Researcher: The target is a DUF1858 domain-containing protein from Bacillota: MHKKIDLDDSVYKLCTLHPELKAVMKDAGFQNITKPGMLETAGRIMTIPKGARMMQIEWNHVLDILKAHGFDPVWKGEKQ

The starting antibody Fv is: VH: QITLKESGPTLVKPTQTLTLTCTVSGFSSDEYAVHWIRQPPGKALEWLGVIIGDRIKAYNAAFMSRLTITKDNSKNQVVLTMNNMDPVDTATYYCARDLLSGWDFDYWGQGTLVTVSS VL: DIQMTQSPSSLSASVGDRVTITCKASQDISIYLAWYQQKPGKAPKLLIYDASNRARGVPDRFSGSGYGTDFTFTISSLQPEDIATYFCQQDKKFPLTFGQGTKLEIK

Folding the sequences together gives this model.
């Protein structure tokens, strides 16, 4: 069963709800996420899609890593 | 009410350093990123850069050698410093905040015209 | 850097007309395109984000469409208060880049 994560939520909120996600995101290429204080500051502003574009991480790579670790990335439906 | 306001000098001589301050109200600069964008007279807007949570900085490579963006959380201010100003840097300078869903800007300051001239 | 090219550079139309402006990106930007309105002496105002979503409080006569490299902005029934310059912006890749603008005038 995949754990749903809402892509509109901040990285801080997602990692608070799913503490294991921090390591998964570092593995996907978000190298700064584990620096002390980073999640509590920049992570409150950043979302996974915004971060991927800023860091030039290929989006399908992010999706593949997230799905491989049991996550189901979704939108809240605001894009509908 | 959400507001952003740019303040600083309006006339700068070539080679001098420009410092502009963006003062924000009605939102926390800990929850939204603030960018600097300029518009030379009669030309397209140019994105200069952003500071995210005082730890992450992204600058337009065209300016990064002389551009610094800093944040003063105690005053809810974001500061632009640009060294070695040249007449081609004459522009209206804006600060703006992005959306949580993307790198596009829902609120802008009124802008300040900076003229670089001898 | 991703270049954004708008057309036309200016246009005149009558109140009630349908107005269409196009924006072309030099690279695929998926849906990551915004449209702004800028009146003389004023800061830009966000109208459309992610190619087709209206920003909060924007009248429904403003719309956008497109994907990839070709994008369209439409005013379905031009109003007198719509006199402005309109420009696009891509937010796919840093540095964020803007179109030169389209100046819209009322006949």
């Amino acid at each position: 069963m995949h754990k749903k994560i809402d892509l509109d939520d901040s990285v801080y909120k997602l990692c608070t709800l799913h503490p294991e996600l921090k390591a998964v995101m570092k593995d996907a290429g978000f190298q700064n996420i584990t620096k002390p204080g980073m999640l509590e500051t920049a992570g409150r502003i950043m979302t996974i899609p915004k971060g991927a574009r800023m860091m030039q991480i290929e989006w399908n790579h992010v999706l593949d890593i997230l799905k491989a670790h049991g996550f189901d990335p979704v939108w809240k439906g605001e894009k509908q | 009410q959400i507001t952003l306001k740019e303040s600083g000098p309006t006339l700068v001589k070539p080679t001098q350093t420009l410092t502009l301050t963006c003062t924000v109200s009605g939102f926390s600069s800990d929850e939204y990123a603030v960018h600097w964008i300029r518009q030379p007279p009669g030309k397209a807007l140019e994105w200069l850069g952003v500071i995210i949570g005082d730890r992450i900085k992204a600058y337009n490579a065209a300016f990064m050698s002389r551009l610094t963006i800093t944040k003063d959380n105690s005053k809810n201010q974001v500061v632009l410093t640009m060294n070695n100003m040249d007449p081609v840097d004459t522009a209206t300078y804006y600060c703006a905040r992005d959306l949580l869903s993307g790198w596009d800007f829902d609120y802008w300051g009124q802008g300040t015209l900076v003229t670089v001239s001898s | 850097d991703i270049q954004m090219t708008q057309s036309p550079s200016s246009l005149s139309a009558s109140v009630g007309d349908r107005v269409t402006i196009t924006c072309k990106a030099s690279q695929d930007i998926s849906i990551y395109l915004a449209w702004y309105q800028q009146k003389p002496g004023k800061a830009p105002k966000l109208l459309i984000y992610d190619a087709s979503n209206r920003a909060r409080g924007v009248p429904d006569r403003f719309s956008g469409s497109g994907y990839g490299t070709d994008f369209t902005f439409t005013i379905s029934s031009l109003q007198p208060e719509d006199i402005a310059t309109y420009f696009c912006q891509q937010d796919k890749k840093f540095p964020l880049t803007f179109g030169q603008g389209t100046k819209l005038e009322i006949k």

Modeller: All structures and binding effects described here are computed predictions, not laboratory measurements.

Researcher: Numbering each chain sequentially, heavy R55 hydrogen-bonds to the target's P36 backbone, and heavy G102's backbone to target K50. Does heavy R55->Y with G102->Q make a worse binder?

Modeller: Yes, predicted binding is worse, so the start remains the parent. This candidate cannot be placed reliably, leaving neither mutation individually to blame.

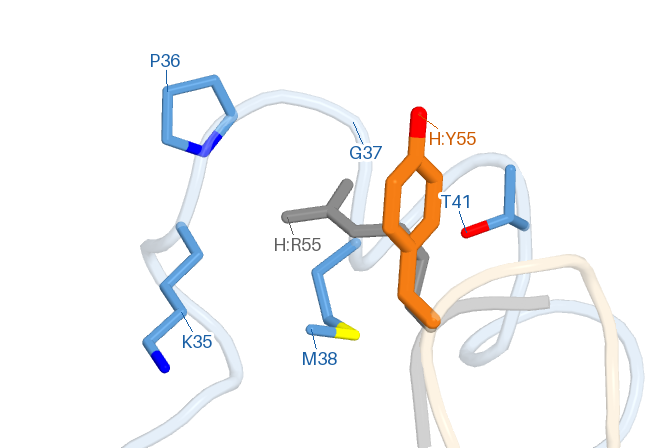
Heavy R55->Y overlaid on the parent's pose near target P36 and M38, with the old side chain gray, the new orange and target residues blue. Here and below, any dashes link polar atoms that lie close in one sampled model; some don't hold up in repeat predictions, and the text doesn't count them.

Researcher: Heavy A33 grazes target I45, and light D50 forms a salt bridge with target K79. What's the likely effect of heavy A33->I with light D50->S?

Modeller: Likely no real change, so neither is kept. Isoleucine rests against I45 while the salt bridge disappears. These may cancel, or both may matter little.

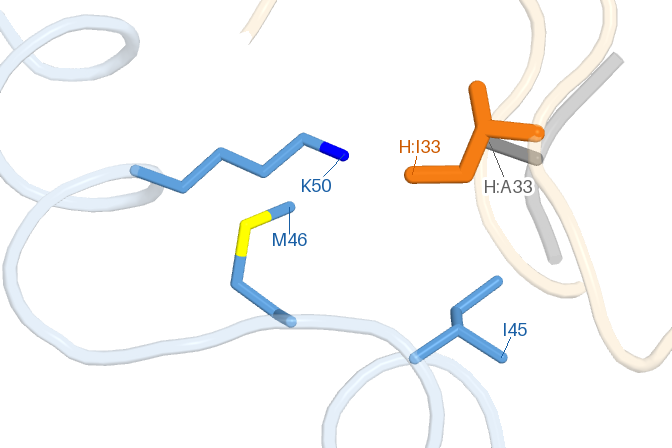
Heavy A33->I near target I45, M46 and K50.

Researcher: Light F94 lies against target M54. Would skipping light F94->V mean missing a better binder?

Modeller: No, drop it; predicted binding falls sharply, with no dependable pose. Valine is probably too short to cover the methionine as the aromatic ring does.

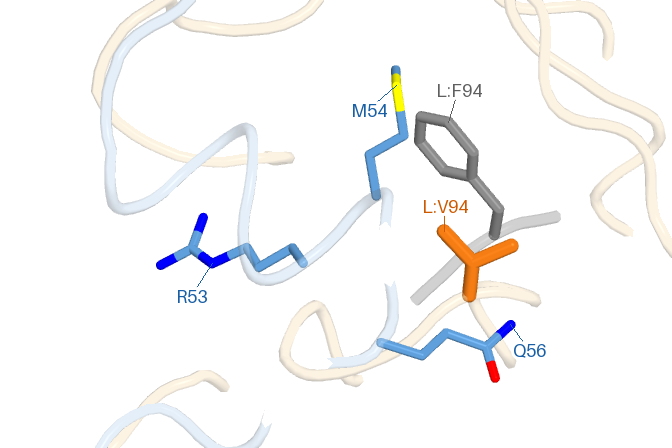
Light F94->V near target R53, M54 and Q56.

Researcher: Heavy S29, in CDR-H1, just brushes target I45. Suppose heavy S29->L is introduced. What happens to binding?

Modeller: It is predicted to improve, and this becomes the parent. Leucine still only brushes I45, and heavy I56 loses contact with target A42, so the contacts don't explain the gain.

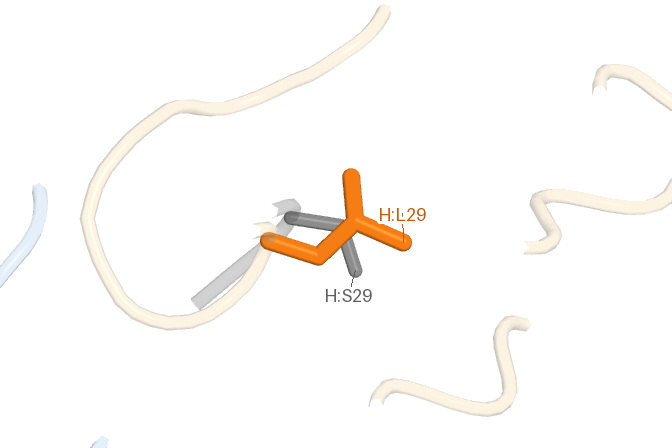
Heavy S29->L, with no target residue close enough to draw.

Researcher: Heavy E31 skims target R44 and I45, while heavy R55 bonds to the target's P36 backbone. Is binding worse after heavy E31->D with R55->E?

Modeller: Yes, it is modelled as worse, so the parent stays. D31 skims only I45, and E55 trades the hydrogen bond for contact with target M38. Heavy I52 leaves target M54, and heavy W103 meets target R53 but loses its bond to the K50 backbone. Glutamate cannot replace arginine as a hydrogen-bond donor, which may contribute, but neither mutation is isolated.

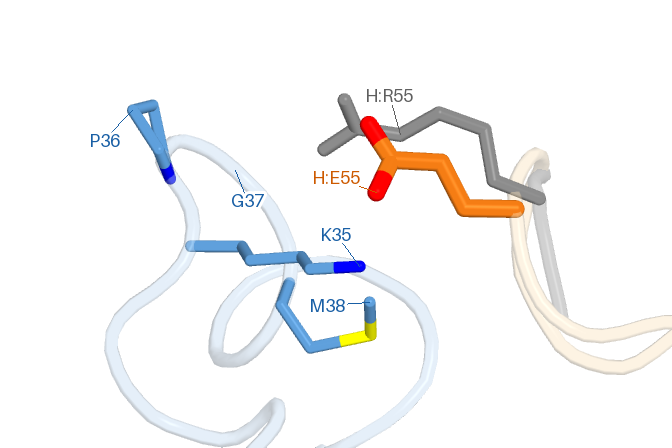
Heavy R55->E near target K35, P36 and M38.

Researcher: Heavy G53 hardly reaches target T41, A42 and I45, and heavy L99's backbone bonds to target K50. What should I expect from heavy G53->T with L99->R?

Modeller: A predicted gain, and both carry forward. Threonine settles against helical T41 and A42, while arginine keeps the backbone bond and adds a salt bridge to target E78. Heavy S101 gains hydrogen bonds to target L7, D8 and R53, though heavy L100 loses its packing against I45 and heavy G102 its K50 bond. Filling a gap and pairing charges could both help.

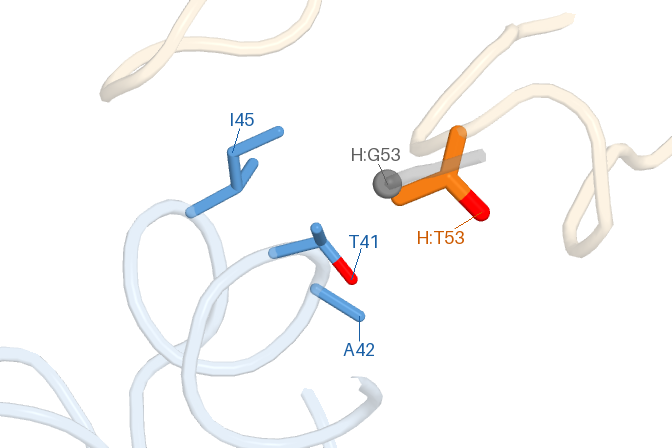
Heavy G53->T near target T41, A42 and I45.

Researcher: Heavy L100's backbone bonds to target T47, and light R56 leans on target Q80. If I drop heavy L100->A with light R56->T, do I miss a better binder?

Modeller: No, predicted binding is about the same, and the parent stands. Alanine keeps the backbone bond, which needs no particular side chain. The Q80 contact goes and seems dispensable.

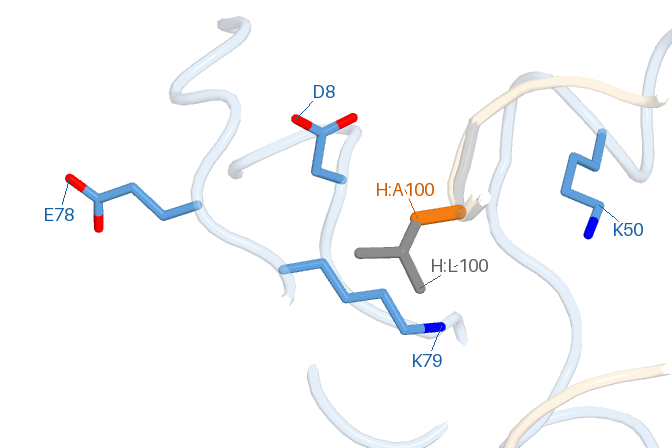
Heavy L100->A near target D8, K50 and E78.

Researcher: Heavy S101 bonds to target L7, D8 and R53 and touches W75. Heavy W103 nestles against target M46, K50 and M54, bonding to the K50 backbone. What would heavy S101->L with W103->Y do?

Modeller: Binding is expected to weaken greatly, so neither is kept. No trustworthy pose emerges. Leucine lacks serine's hydrogen-bonding hydroxyl and tyrosine offers less surface than tryptophan; either could be responsible.

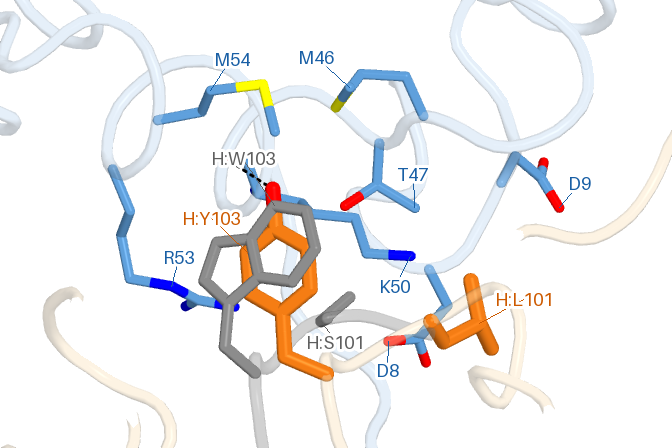
Heavy S101->L and W103->Y near target D8, M46, K50 and M54.

Researcher: Heavy G102 lightly touches target K50 and R53, and light R56 contacts target Q80. Is a candidate with heavy G102->R and light R56->T worse than the parent?

Modeller: Yes, far worse by prediction, and it is set aside. Its placement is uncertain. Since light R56->T was tolerated in another pairing, suspicion falls on the new arginine, which may crowd the loop and repel K50 and R53.

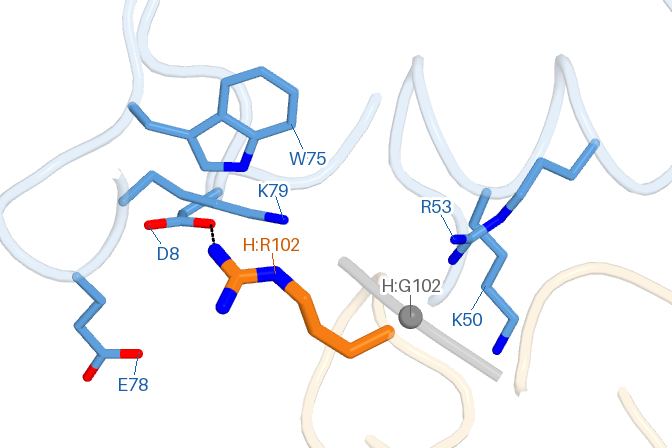
Heavy G102->R near target D8, K50 and R53.

Researcher: Heavy W103 sits against target M46, K50 and M54, whereas heavy Y107 makes no lasting target contact. What's the likely effect of heavy W103->G with Y107->H?

Modeller: A large predicted loss, so the parent stays. The complex has no clear arrangement. Removing the indole ring plausibly leaves the methionines uncovered, although Y107->H may contribute.

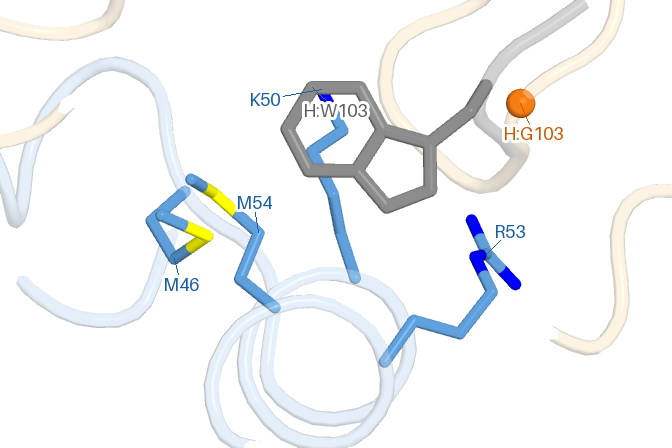
Heavy W103->G near target M46, K50 and M54.

Researcher: Heavy L100 has its backbone bond to target T47, and light Y32 lies against target R53. Would omitting heavy L100->N with light Y32->W cost me a better binder?

Modeller: Yes, keep both; predicted binding improves, making this the parent. Asparagine retains the T47 bond and reaches target D8, while tryptophan spans target R53 and W59. A polar group beside aspartate and a broader aromatic face could each help.

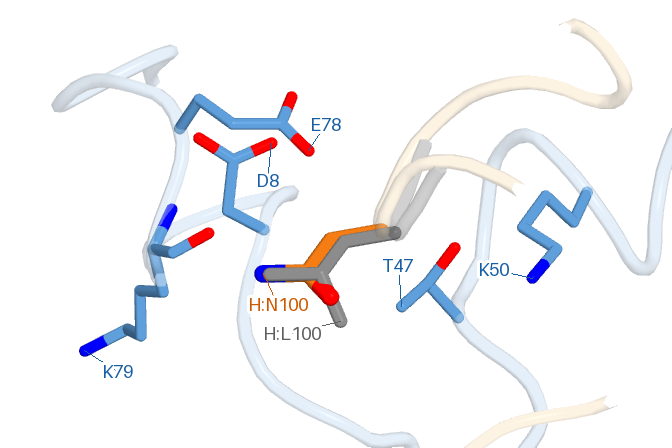
Heavy L100->N near target D8, T47 and K50.

Researcher: Heavy Y32 grazes target I45, and heavy W103 covers target M46, K50 and M54. Suppose heavy Y32->H and W103->Q go in together?

Modeller: Computed binding weakens severely, and the parent is retained. There is no reliable pose to inspect. Polar glutamine probably suits the methionines poorly, though the histidine's share is unknown.

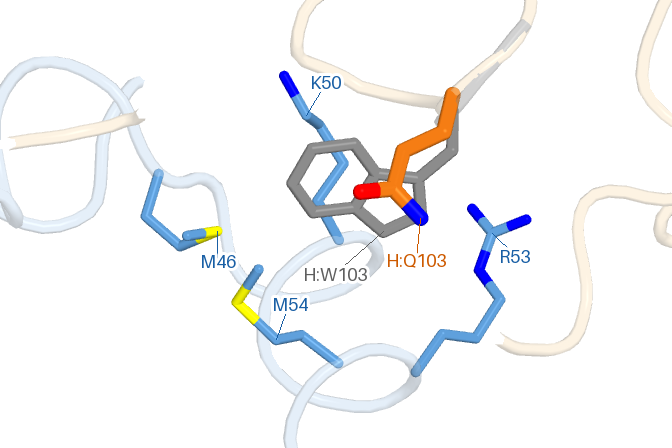
Heavy W103->Q overlaid on the parent's pose near target M46, K50 and M54.

Researcher: Heavy D30 skims target T41, R44 and I45, and heavy N100 contacts target D8 and T47. Is binding worse with heavy D30->E and N100->A?

Modeller: No, it is predicted to be about the same, so the parent stands. Glutamate skims the same residues, and alanine keeps the T47 bond but loses D8. This hints that light W32 matters more than heavy N100 in their shared gain.

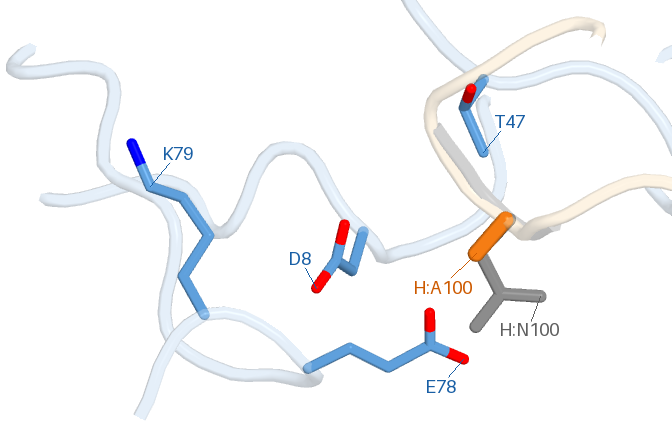
Heavy N100->A near target D8 and T47.

Researcher: Heavy I52, in CDR-H2, fits among target A42, I45, M46 and M54. What is heavy I52->Y likely to do?

Modeller: It brings a large loss in predicted binding and is not kept. The candidate finds no convincing placement. Tyrosine's long ring and hydroxyl probably fit badly in this snug, nonpolar site.

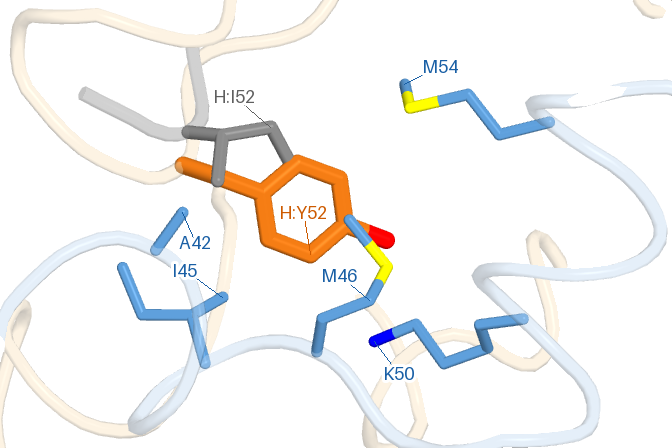
Heavy I52->Y overlaid on the parent's pose near target A42, I45, M46 and M54.

Researcher: Heavy W103 contacts target M46 and M54 and bonds to the K50 backbone. Would leaving out heavy W103->S mean missing a better binder?

Modeller: No, drop it; modelled binding declines steeply, with no settled pose. This mutation isolates the tryptophan. Every candidate replacing it fares far worse, suggesting the site needs its large ring and hydrogen-bond donor together.

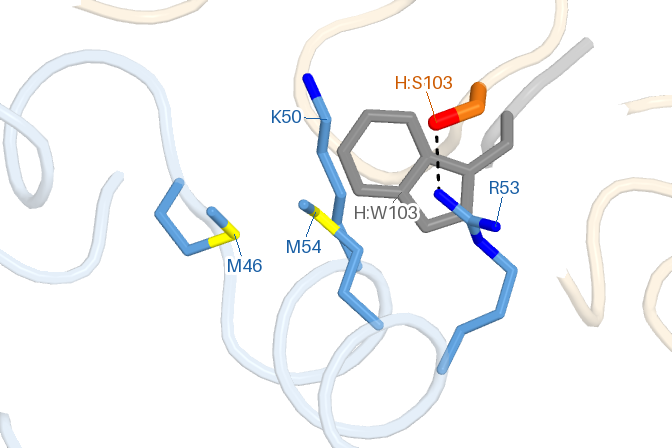
Heavy W103->S near target M46, K50 and M54.

Researcher: Which candidate ranks best overall?

Modeller: The one carrying heavy S29->L, G53->T, L99->R and L100->N with light Y32->W. Its interface is confidently modelled, and its predicted binding is far better than the start's: VH: QITLKESGPTLVKPTQTLTLTCTVSGFSLDEYAVHWIRQPPGKALEWLGVIITDRIKAYNAAFMSRLTITKDNSKNQVVLTMNNMDPVDTATYYCARDRNSGWDFDYWGQGTLVTVSS VL: DIQMTQSPSSLSASVGDRVTITCKASQDISIWLAWYQQKPGKAPKLLIYDASNRARGVPDRFSGSGYGTDFTFTISSLQPEDIATYFCQQDKKFPLTFGQGTKLEIK

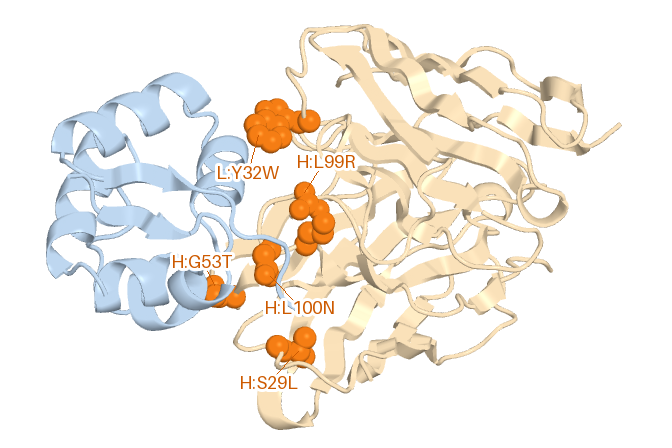
The whole final complex, target pale blue and binder pale orange, with side chains that differ from the start as orange spheres.

Researcher: What does this target want from a binder?

Modeller: The predictions favor nonpolar cover for the helical patch around target M46 and M54: a compact branched side chain at heavy 52, tryptophan at heavy 103 and an aromatic ring at light 94. Around it, charges pair heavy D98 with target K50, light D91 with target R53, and heavy R99 with target E78, while the small hydroxyl side chain of heavy S101 suits target D8.

They also favor heavy T53, heavy R99 and light W32, though each arrives in a paired mutation, and heavy L29 for unclear reasons. Heavy 100 bonds through its backbone and tolerates several side chains. The predictions argue against shrinking heavy W103 or light F94 and against tyrosine at heavy 52. Less certainly, they disfavor bulk at heavy 101 or 102 and replacing heavy R55.